# Nanobody substitutions at the surface of a putative archaeal nucleotidyltransferase

## Target and binding site

The target is a putative nucleotidyltransferase from Archaea, possibly one domain of the full protein. The site comprises its N-terminal loop, the following helix and an adjoining surface formed mainly by strands.

Target sequence: MNASGSKISLADERRERAVEEFVKRATQRYGNRIRSVTLFGSVARGAAGEESEIDILVVIDEEDFRLRRKLIGLSFDILLETGGDLSVKVLSDRDFQARKTHSFLRNVLAEGAKLA

Starting nanobody (VHH) sequence: EVQLVESGGGVVQPGGSLRLSCAASGFTGTIAPMAWYRQAAGIERELIASIDMVDNTNYVDSVKGRFTISRDNSENTMYLQMNSLRAEDTGLYYCARDSLGRPGTFYWGQGTLVTVSS

Structure prediction before any mutation:
Amino acid sequence: MNASGSKISLADERRERAVEEFVKRATQRYGNRIRSVTLFGSVARGAAGEESEIDILVVIDEEDFRLRRKLIGLSFDILLETGGDLSVKVLSDRDFQARKTHSFLRNVLAEGAKLA
Amino acid sequence: EVQLVESGGGVVQPGGSLRLSCAASGFTGTIAPMAWYRQAAGIERELIASIDMVDNTNYVDSVKGRFTISRDNSENTMYLQMNSLRAEDTGLYYCARDSLGRPGTFYWGQGTLVTVSS
């Protein structure tokens, strides 16, 4: 937890800018198709975690390979514009519901921050 | 440097109302998930209301229908309208904002005290 009055590092500012831009653009462009956006990251990435990518899970209403590619492509655009490295994973709602009790998604739901 | 400053706490009679404010400053972005937590004496800080980046809200059962979380992005301020206050609502109320640059962590204010007493 970070107290009020904390300074944000340049790396944290870059990642925050990238995450905000992703959520804004994704929801503006594809909001009717998006069921949730969850921010997560691995604490187990010790030294690498300081410079690591930010992981984002996007759950969409139904499988759509074109939409998946657009969402992943958006992360690349944002990397070029902000320098913030986002790793975007996309699941359909059906796959999400079927797998949410499995170890990976259970950890995302327990540790992640729901953004939308 | 980032700051979250709560205000609006005070002493109020049961059945009364208060409106809490949380002013955010110094953040790169203007929109992030935010929440209100409260801490009563001898109890861990508990989540009571949250709002995400697209204004979806969630409340714990004990405050549903009485409390309303809202946000004014142009003022970088989040609010908690508290109606029909009860003695058990007494506590220190904290504003929290997600750290979008460090997943799973929050920035916190120092809290504002609400006392509901007859």

All structures and binding outcomes here are computational predictions, not laboratory measurements. Numbering is sequential along each chain and follows no antibody scheme. Each round compares a variant with the baseline, the best design up to that point.

## CDR1 and CDR2 along the helix

Round 1 combines G29K in CDR1 with V54N in CDR2. Binder G29 grazes target E16 and E20, while V54 rests against target T27 and A116. Against the baseline, the pair likely loses on predicted binding. No reliable complex is obtained. Lysine may crowd the helix, or asparagine may suit a nonpolar contact poorly, but the effects cannot be separated.

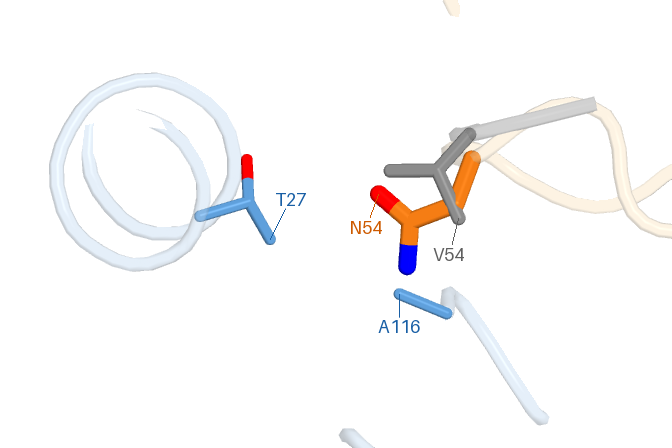
V54N overlaid on the baseline pose near target T27 and A116, with the old side chain gray, the new one orange and target residues blue. These views use one predicted model apiece and draw its polar contacts as dashes; the text goes by what most predictions agree on, which may be fewer bonds.

Round 2 introduces V54Y alone, replacing the same contact with target T27 and A116. Following this substitution, the modelled complex shows impaired binding. Its geometry is uncertain, but both replacements at this position are consistent with a preference for a compact, nonpolar side chain.

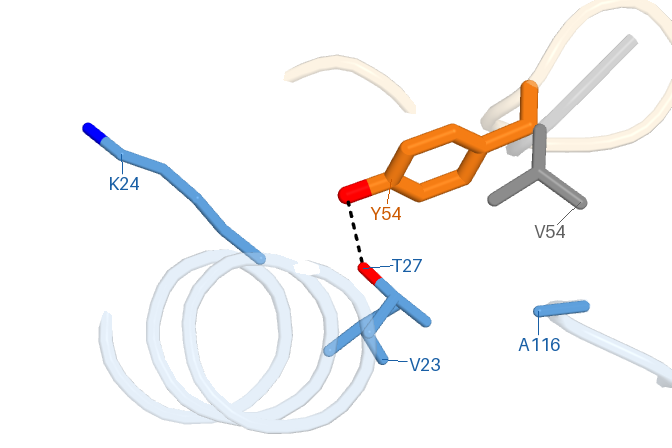
V54Y with target V23, K24, T27 and A116.

## CDR3 and the strand surface

Round 3 tests G104H in CDR3, where the glycine has no persistent target contact. For this variant, binding is expected to decrease relative to the baseline. The binder cannot be placed reliably, and contacts do not explain the result. Glycine may permit a loop conformation that histidine disfavors.

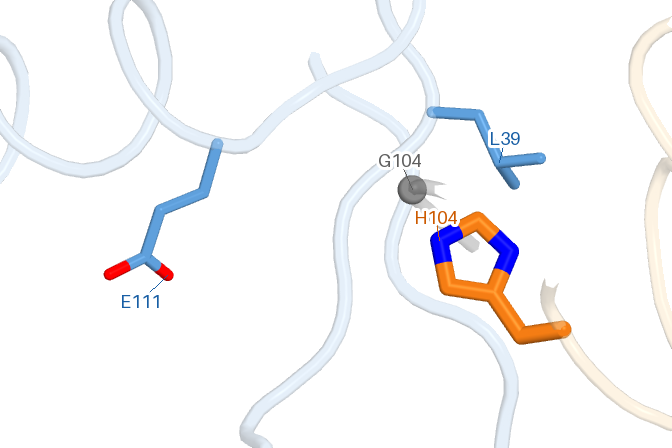
G104H overlaid on the baseline pose near target L39 and E111.

Round 4 applies P103E to a CDR3 proline that lies against target L39. Compared with the baseline, it is predicted to lose on binding. No dependable arrangement emerges. Glutamate would bring a charge to a hydrophobic contact and remove proline's backbone restraint, either of which could be costly.

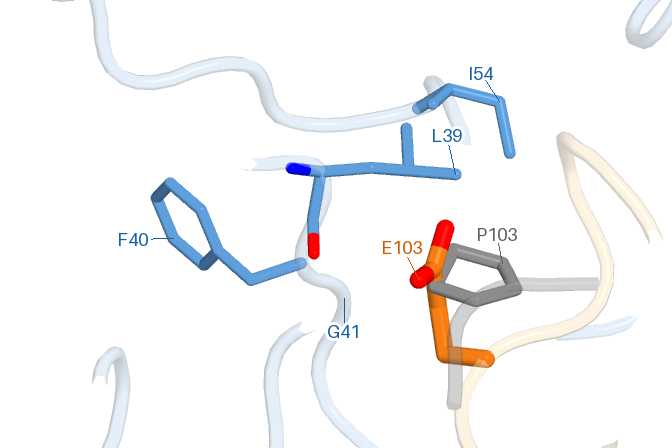
P103E overlaid on the baseline pose near target L39, F40, G41 and I54.

Round 5 makes L100S in CDR3, where the leucine nestles among target E16, V19, E20 and L115. After the substitution, predicted binding is impaired. The new contacts are unresolved, but serine is probably too short and polar to fill this space between helix and strand.

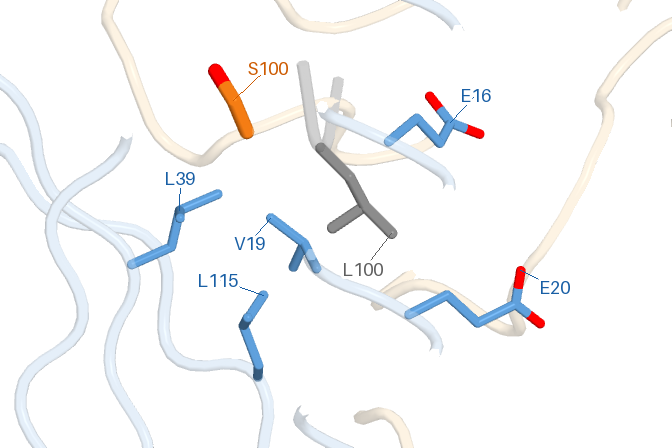
L100S overlaid on the baseline pose near target E16, V19, E20, L39 and L115.

## CDR1 and the base of CDR3

Round 6 introduces F27H in CDR1, at a residue that only brushes target I8 and E16. Binding is expected to fall below the baseline. The complex is poorly defined, and such marginal contacts offer little explanation. Phenylalanine may instead support the fold of CDR1.

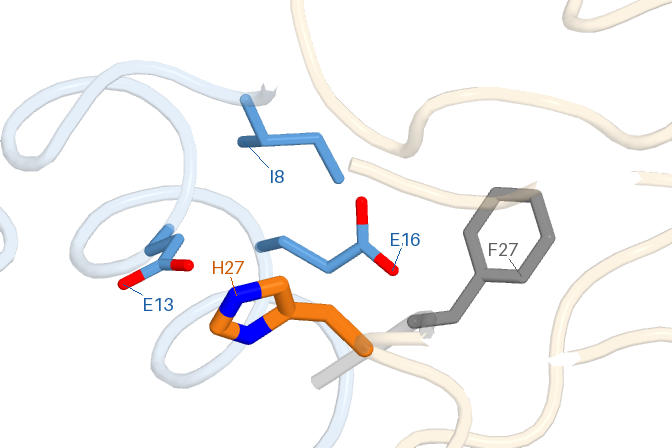
F27H overlaid on the baseline pose near target I8, E13 and E16.

Round 7 pairs I31V in CDR1 with Y107F in CDR3. Binder I31 lightly contacts target E20 and K24, and Y107 lies against target N2 and I8. Against the baseline, the pair is predicted to lose on binding. No trustworthy placement results. The substitutions remove only a methyl group and a hydroxyl, and the contacts do not reveal which matters.

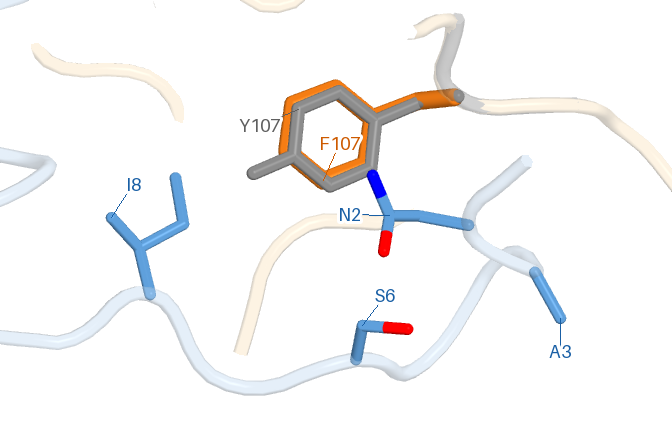
Y107F overlaid on the baseline pose near target N2, A3, S6 and I8.

Round 8 tests T28R in CDR1, where threonine leans on target R17. Following T28R, the complex shows impaired binding in the prediction. Its structure is unsettled, although a long cationic side chain beside the target's arginine could cause both crowding and repulsion.

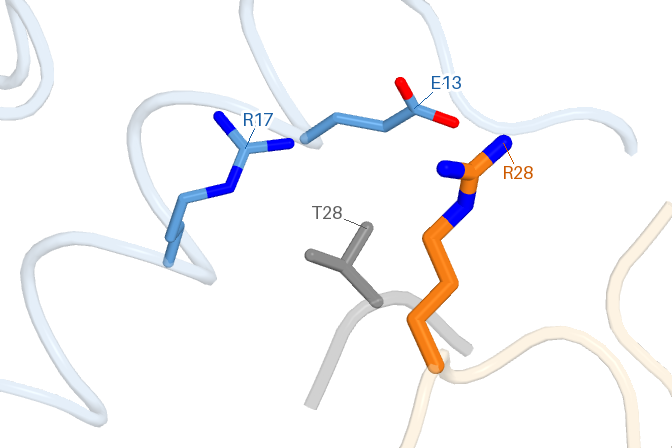
T28R overlaid on the baseline pose near target E13 and R17.

Round 9 combines G29S in CDR1 with F106Y in CDR3. Binder G29 skims target E16 and E20, while F106 shares a main-chain hydrogen bond with target N2. With both substitutions, binding is expected to increase greatly, and the variant becomes the baseline.

Binder S29 sits against both glutamates and hydrogen-bonds to target E16, including through the backbone. Binder Y106 keeps the bond to target N2. A small hydroxyl-bearing residue plausibly suits this close approach to an acidic helix, but neither substitution is tested alone, so the gain belongs to the pair.

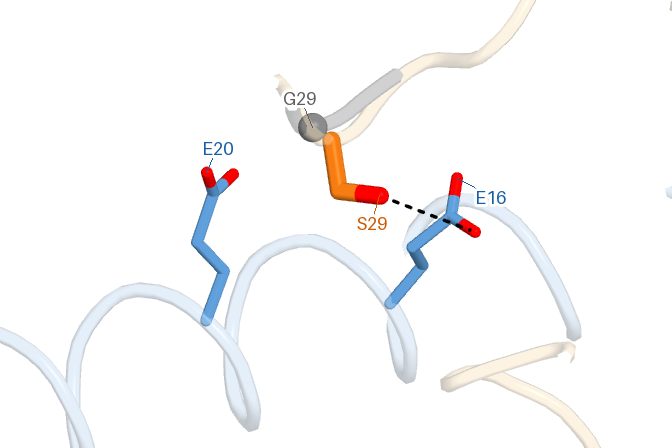
G29S with target E16 and E20.

## The C-terminal strand and adjacent helix

Round 10 applies P33S to the CDR1 proline that rests on target L115. Against the new baseline, it likely loses heavily on modelled binding. The prediction gives no firm binding mode. Serine may sacrifice both the ring's nonpolar contact and its stiffening of the loop.

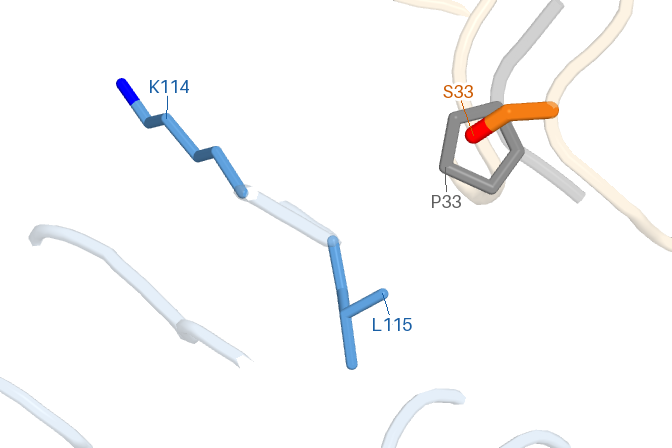
P33S with target K114 and L115.

Round 11 makes D52I in CDR2, where aspartate contacts target L115 and A116. Following this substitution, computed binding is severely impaired. No reliable contacts can be assigned. Binder D52 forms a salt bridge with target K114 in the starting model, though not in this baseline, so the loss of a nearby complementary charge may contribute.

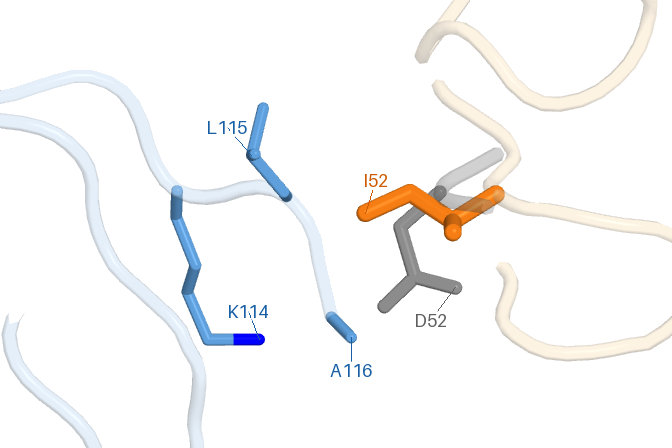
D52I overlaid on the baseline pose near target K114, L115 and A116.

Round 12 joins T30D in CDR1 with P103I in CDR3. Binder T30 hydrogen-bonds to target E20, and P103 now touches target L39 and V43. Binding is expected to decrease sharply relative to the baseline. The binder's position is indeterminate. Aspartate could repel target E20, while isoleucine, although hydrophobic, lacks proline's backbone constraint. Either could account for the loss.

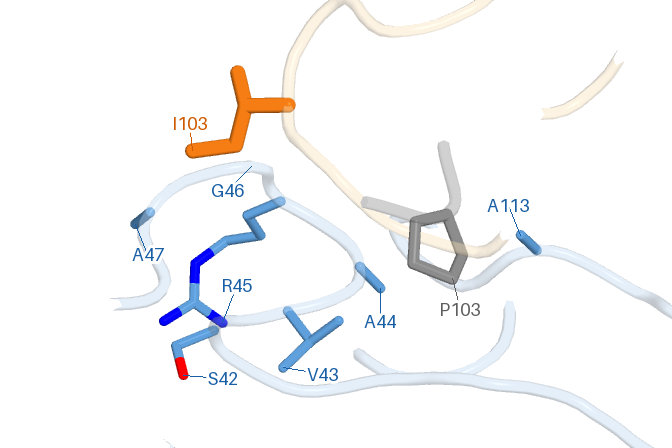
P103I overlaid on the baseline pose near target S42 through A47 and A113.

Round 13 combines T30N and D52Y, altering the binder's hydrogen-bonding partner for target E20 and its contact with target L115 and A116. Relative to the baseline, the pair is predicted to lose by a wide margin. No convincing complex emerges. Asparagine may not reproduce threonine's bonding geometry, and tyrosine, like isoleucine, removes the charge near target K114. Their separate effects are unknown.

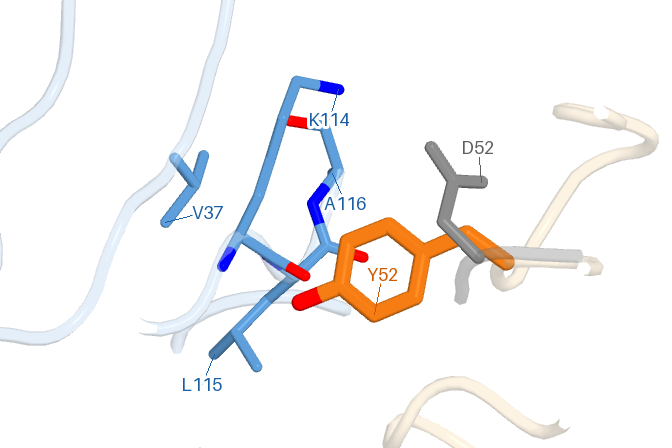
D52Y overlaid on the baseline pose near target V37, K114, L115 and A116.

Round 14 changes neighboring CDR1 residues through T28N and S29R. Binder T28 rests against target E16 and R17, while S29 bonds to target E16 and touches E20. After these substitutions, predicted binding is strongly impaired, with no well-defined interface. Arginine at position 29, like lysine earlier, may be too long despite its complementary charge, although both appear alongside another substitution.

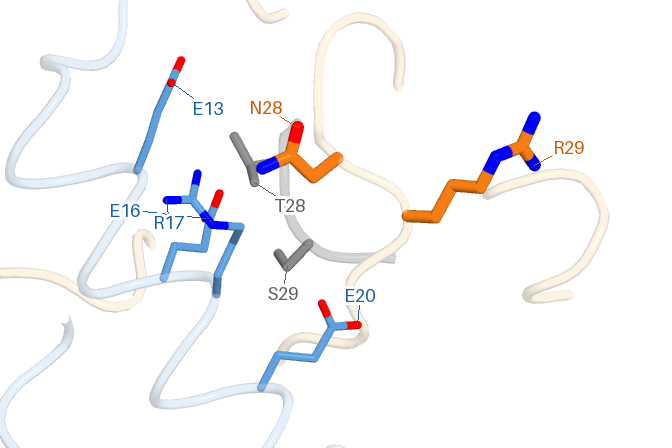
T28N and S29R overlaid on the baseline pose near target E13, E16, R17 and E20.

## CDR3 between helix and strands

Round 15 introduces D98L in CDR3, where aspartate scarcely reaches target A113 and L115. For this variant, binding is expected to rise far above the baseline, and the substitution is carried forward.

Binder L98 settles against target A113. Elsewhere in the loop, L100 and G101 gain backbone hydrogen bonds to target E16, and P103 gains contact with target I54. Leucine probably suits this nonpolar surface better than a carboxylate, which is costly to shield from water, and may help seat the rest of CDR3.

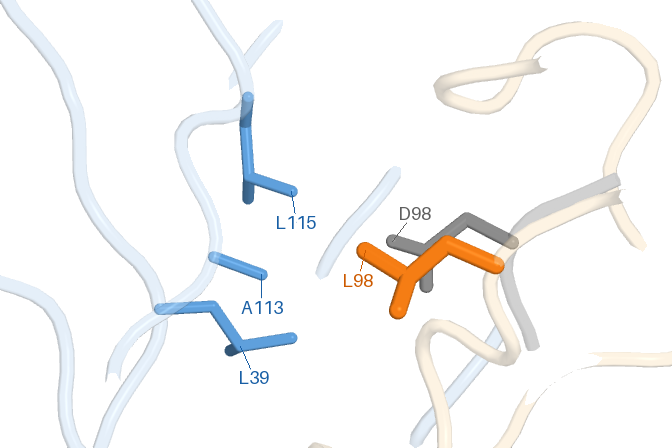
D98L with target L39, A113 and L115.

Round 16 tests L100D. In this baseline, the binder's leucine lies against target E16, V19 and E20 and bonds to E16 through its backbone. Against that design, L100D likely loses substantially on computed binding.

Binder D100 only grazes target E16, V19, L39 and I54, and the nanobody shifts. Its T28 gains contact with target V19 and V23, and its T30 forms a main-chain bond with target K114. Meanwhile, framework V2 loses its bond to target S6 and its packing against S6 and I8. A carboxylate probably fits poorly among these acidic and hydrophobic residues, and the new contacts do not appear to compensate.

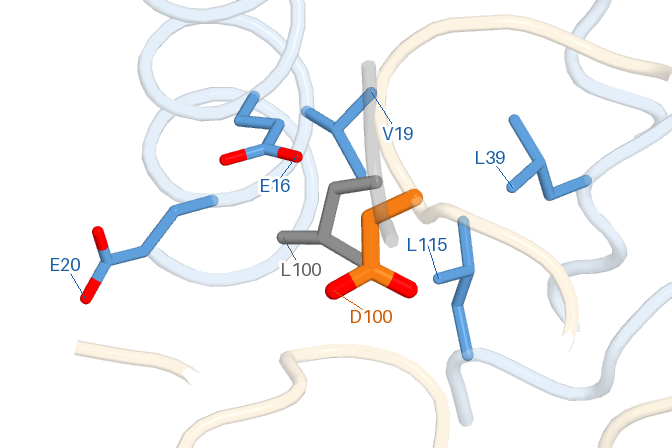
L100D with target E16, V19, E20, L39 and L115.

Round 17 pairs L100W with G101E. Binder L100 has the same helix contacts, and the G101 backbone bonds to target R15 and E16. Following both substitutions, modelled binding is greatly impaired, and the bound orientation is uncertain. Tryptophan may overfill the leucine's space, while glutamate may distort the turn or repel target E16. Neither explanation is isolated.

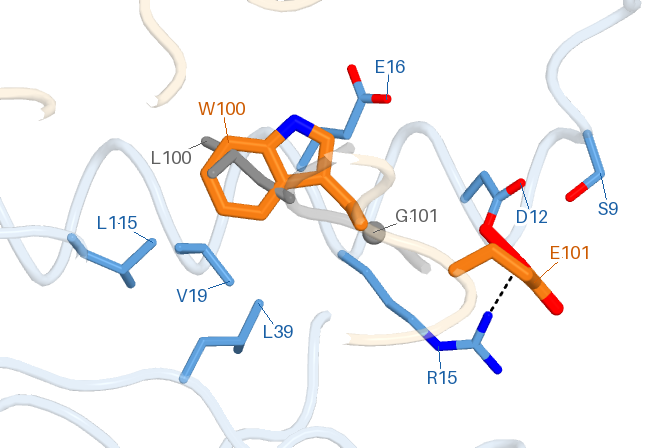
L100W and G101E overlaid on the baseline pose near target residues including D12, R15, E16, V19 and L115.

## The assembled interface

The best design in the series is the round 15 variant, carrying G29S, D98L and F106Y. It is predicted to bind far better than the starting nanobody, and its interface is modelled with confidence.

Final sequence: EVQLVESGGGVVQPGGSLRLSCAASGFTSTIAPMAWYRQAAGIERELIASIDMVDNTNYVDSVKGRFTISRDNSENTMYLQMNSLRAEDTGLYYCARLSLGRPGTYYWGQGTLVTVSS

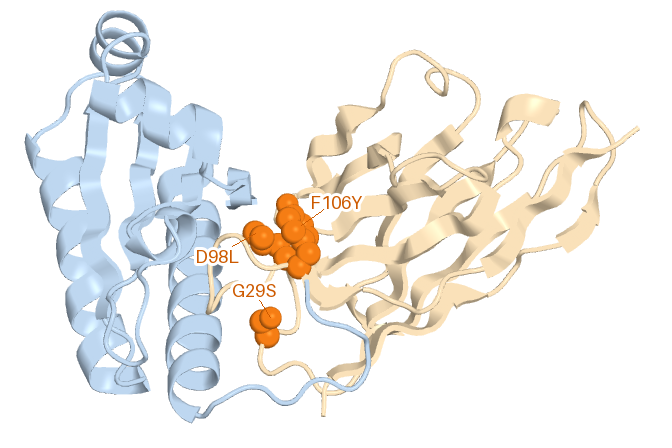
The final complex, with the target pale blue, the binder pale orange and side chains that differ from the start shown as orange spheres.

The predictions favor a binder that combines hydrogen bonds to the acidic helix with closely fitted nonpolar contacts beside it. Small hydroxyl-bearing residues at binder positions 29 and 30 engage target E16 and E20, with T28 alongside. Leucines suit binder positions 98 and 100, prolines suit 33 and 103, valine suits 54, and aspartate suits 52 near target K114. Binder F27 and G104 also appear worth retaining despite little direct contact.

Other modelled contacts come from positions that are never varied. Binder R97 and R102 form salt bridges with target E16 and D12, respectively, and binder M53 spans helix and strand. Framework V2, L4 and W108 hold the target's N-terminal loop through backbone hydrogen bonds.

The predictions disfavor acidic residues at binder positions 98, 100 and 103, serine at 33 or 100, arginine at 28 and tyrosine at 54. On the weaker evidence of paired substitutions, they also argue against long basic side chains at 29, aspartate or asparagine at 30, and added bulk at 100 and 101.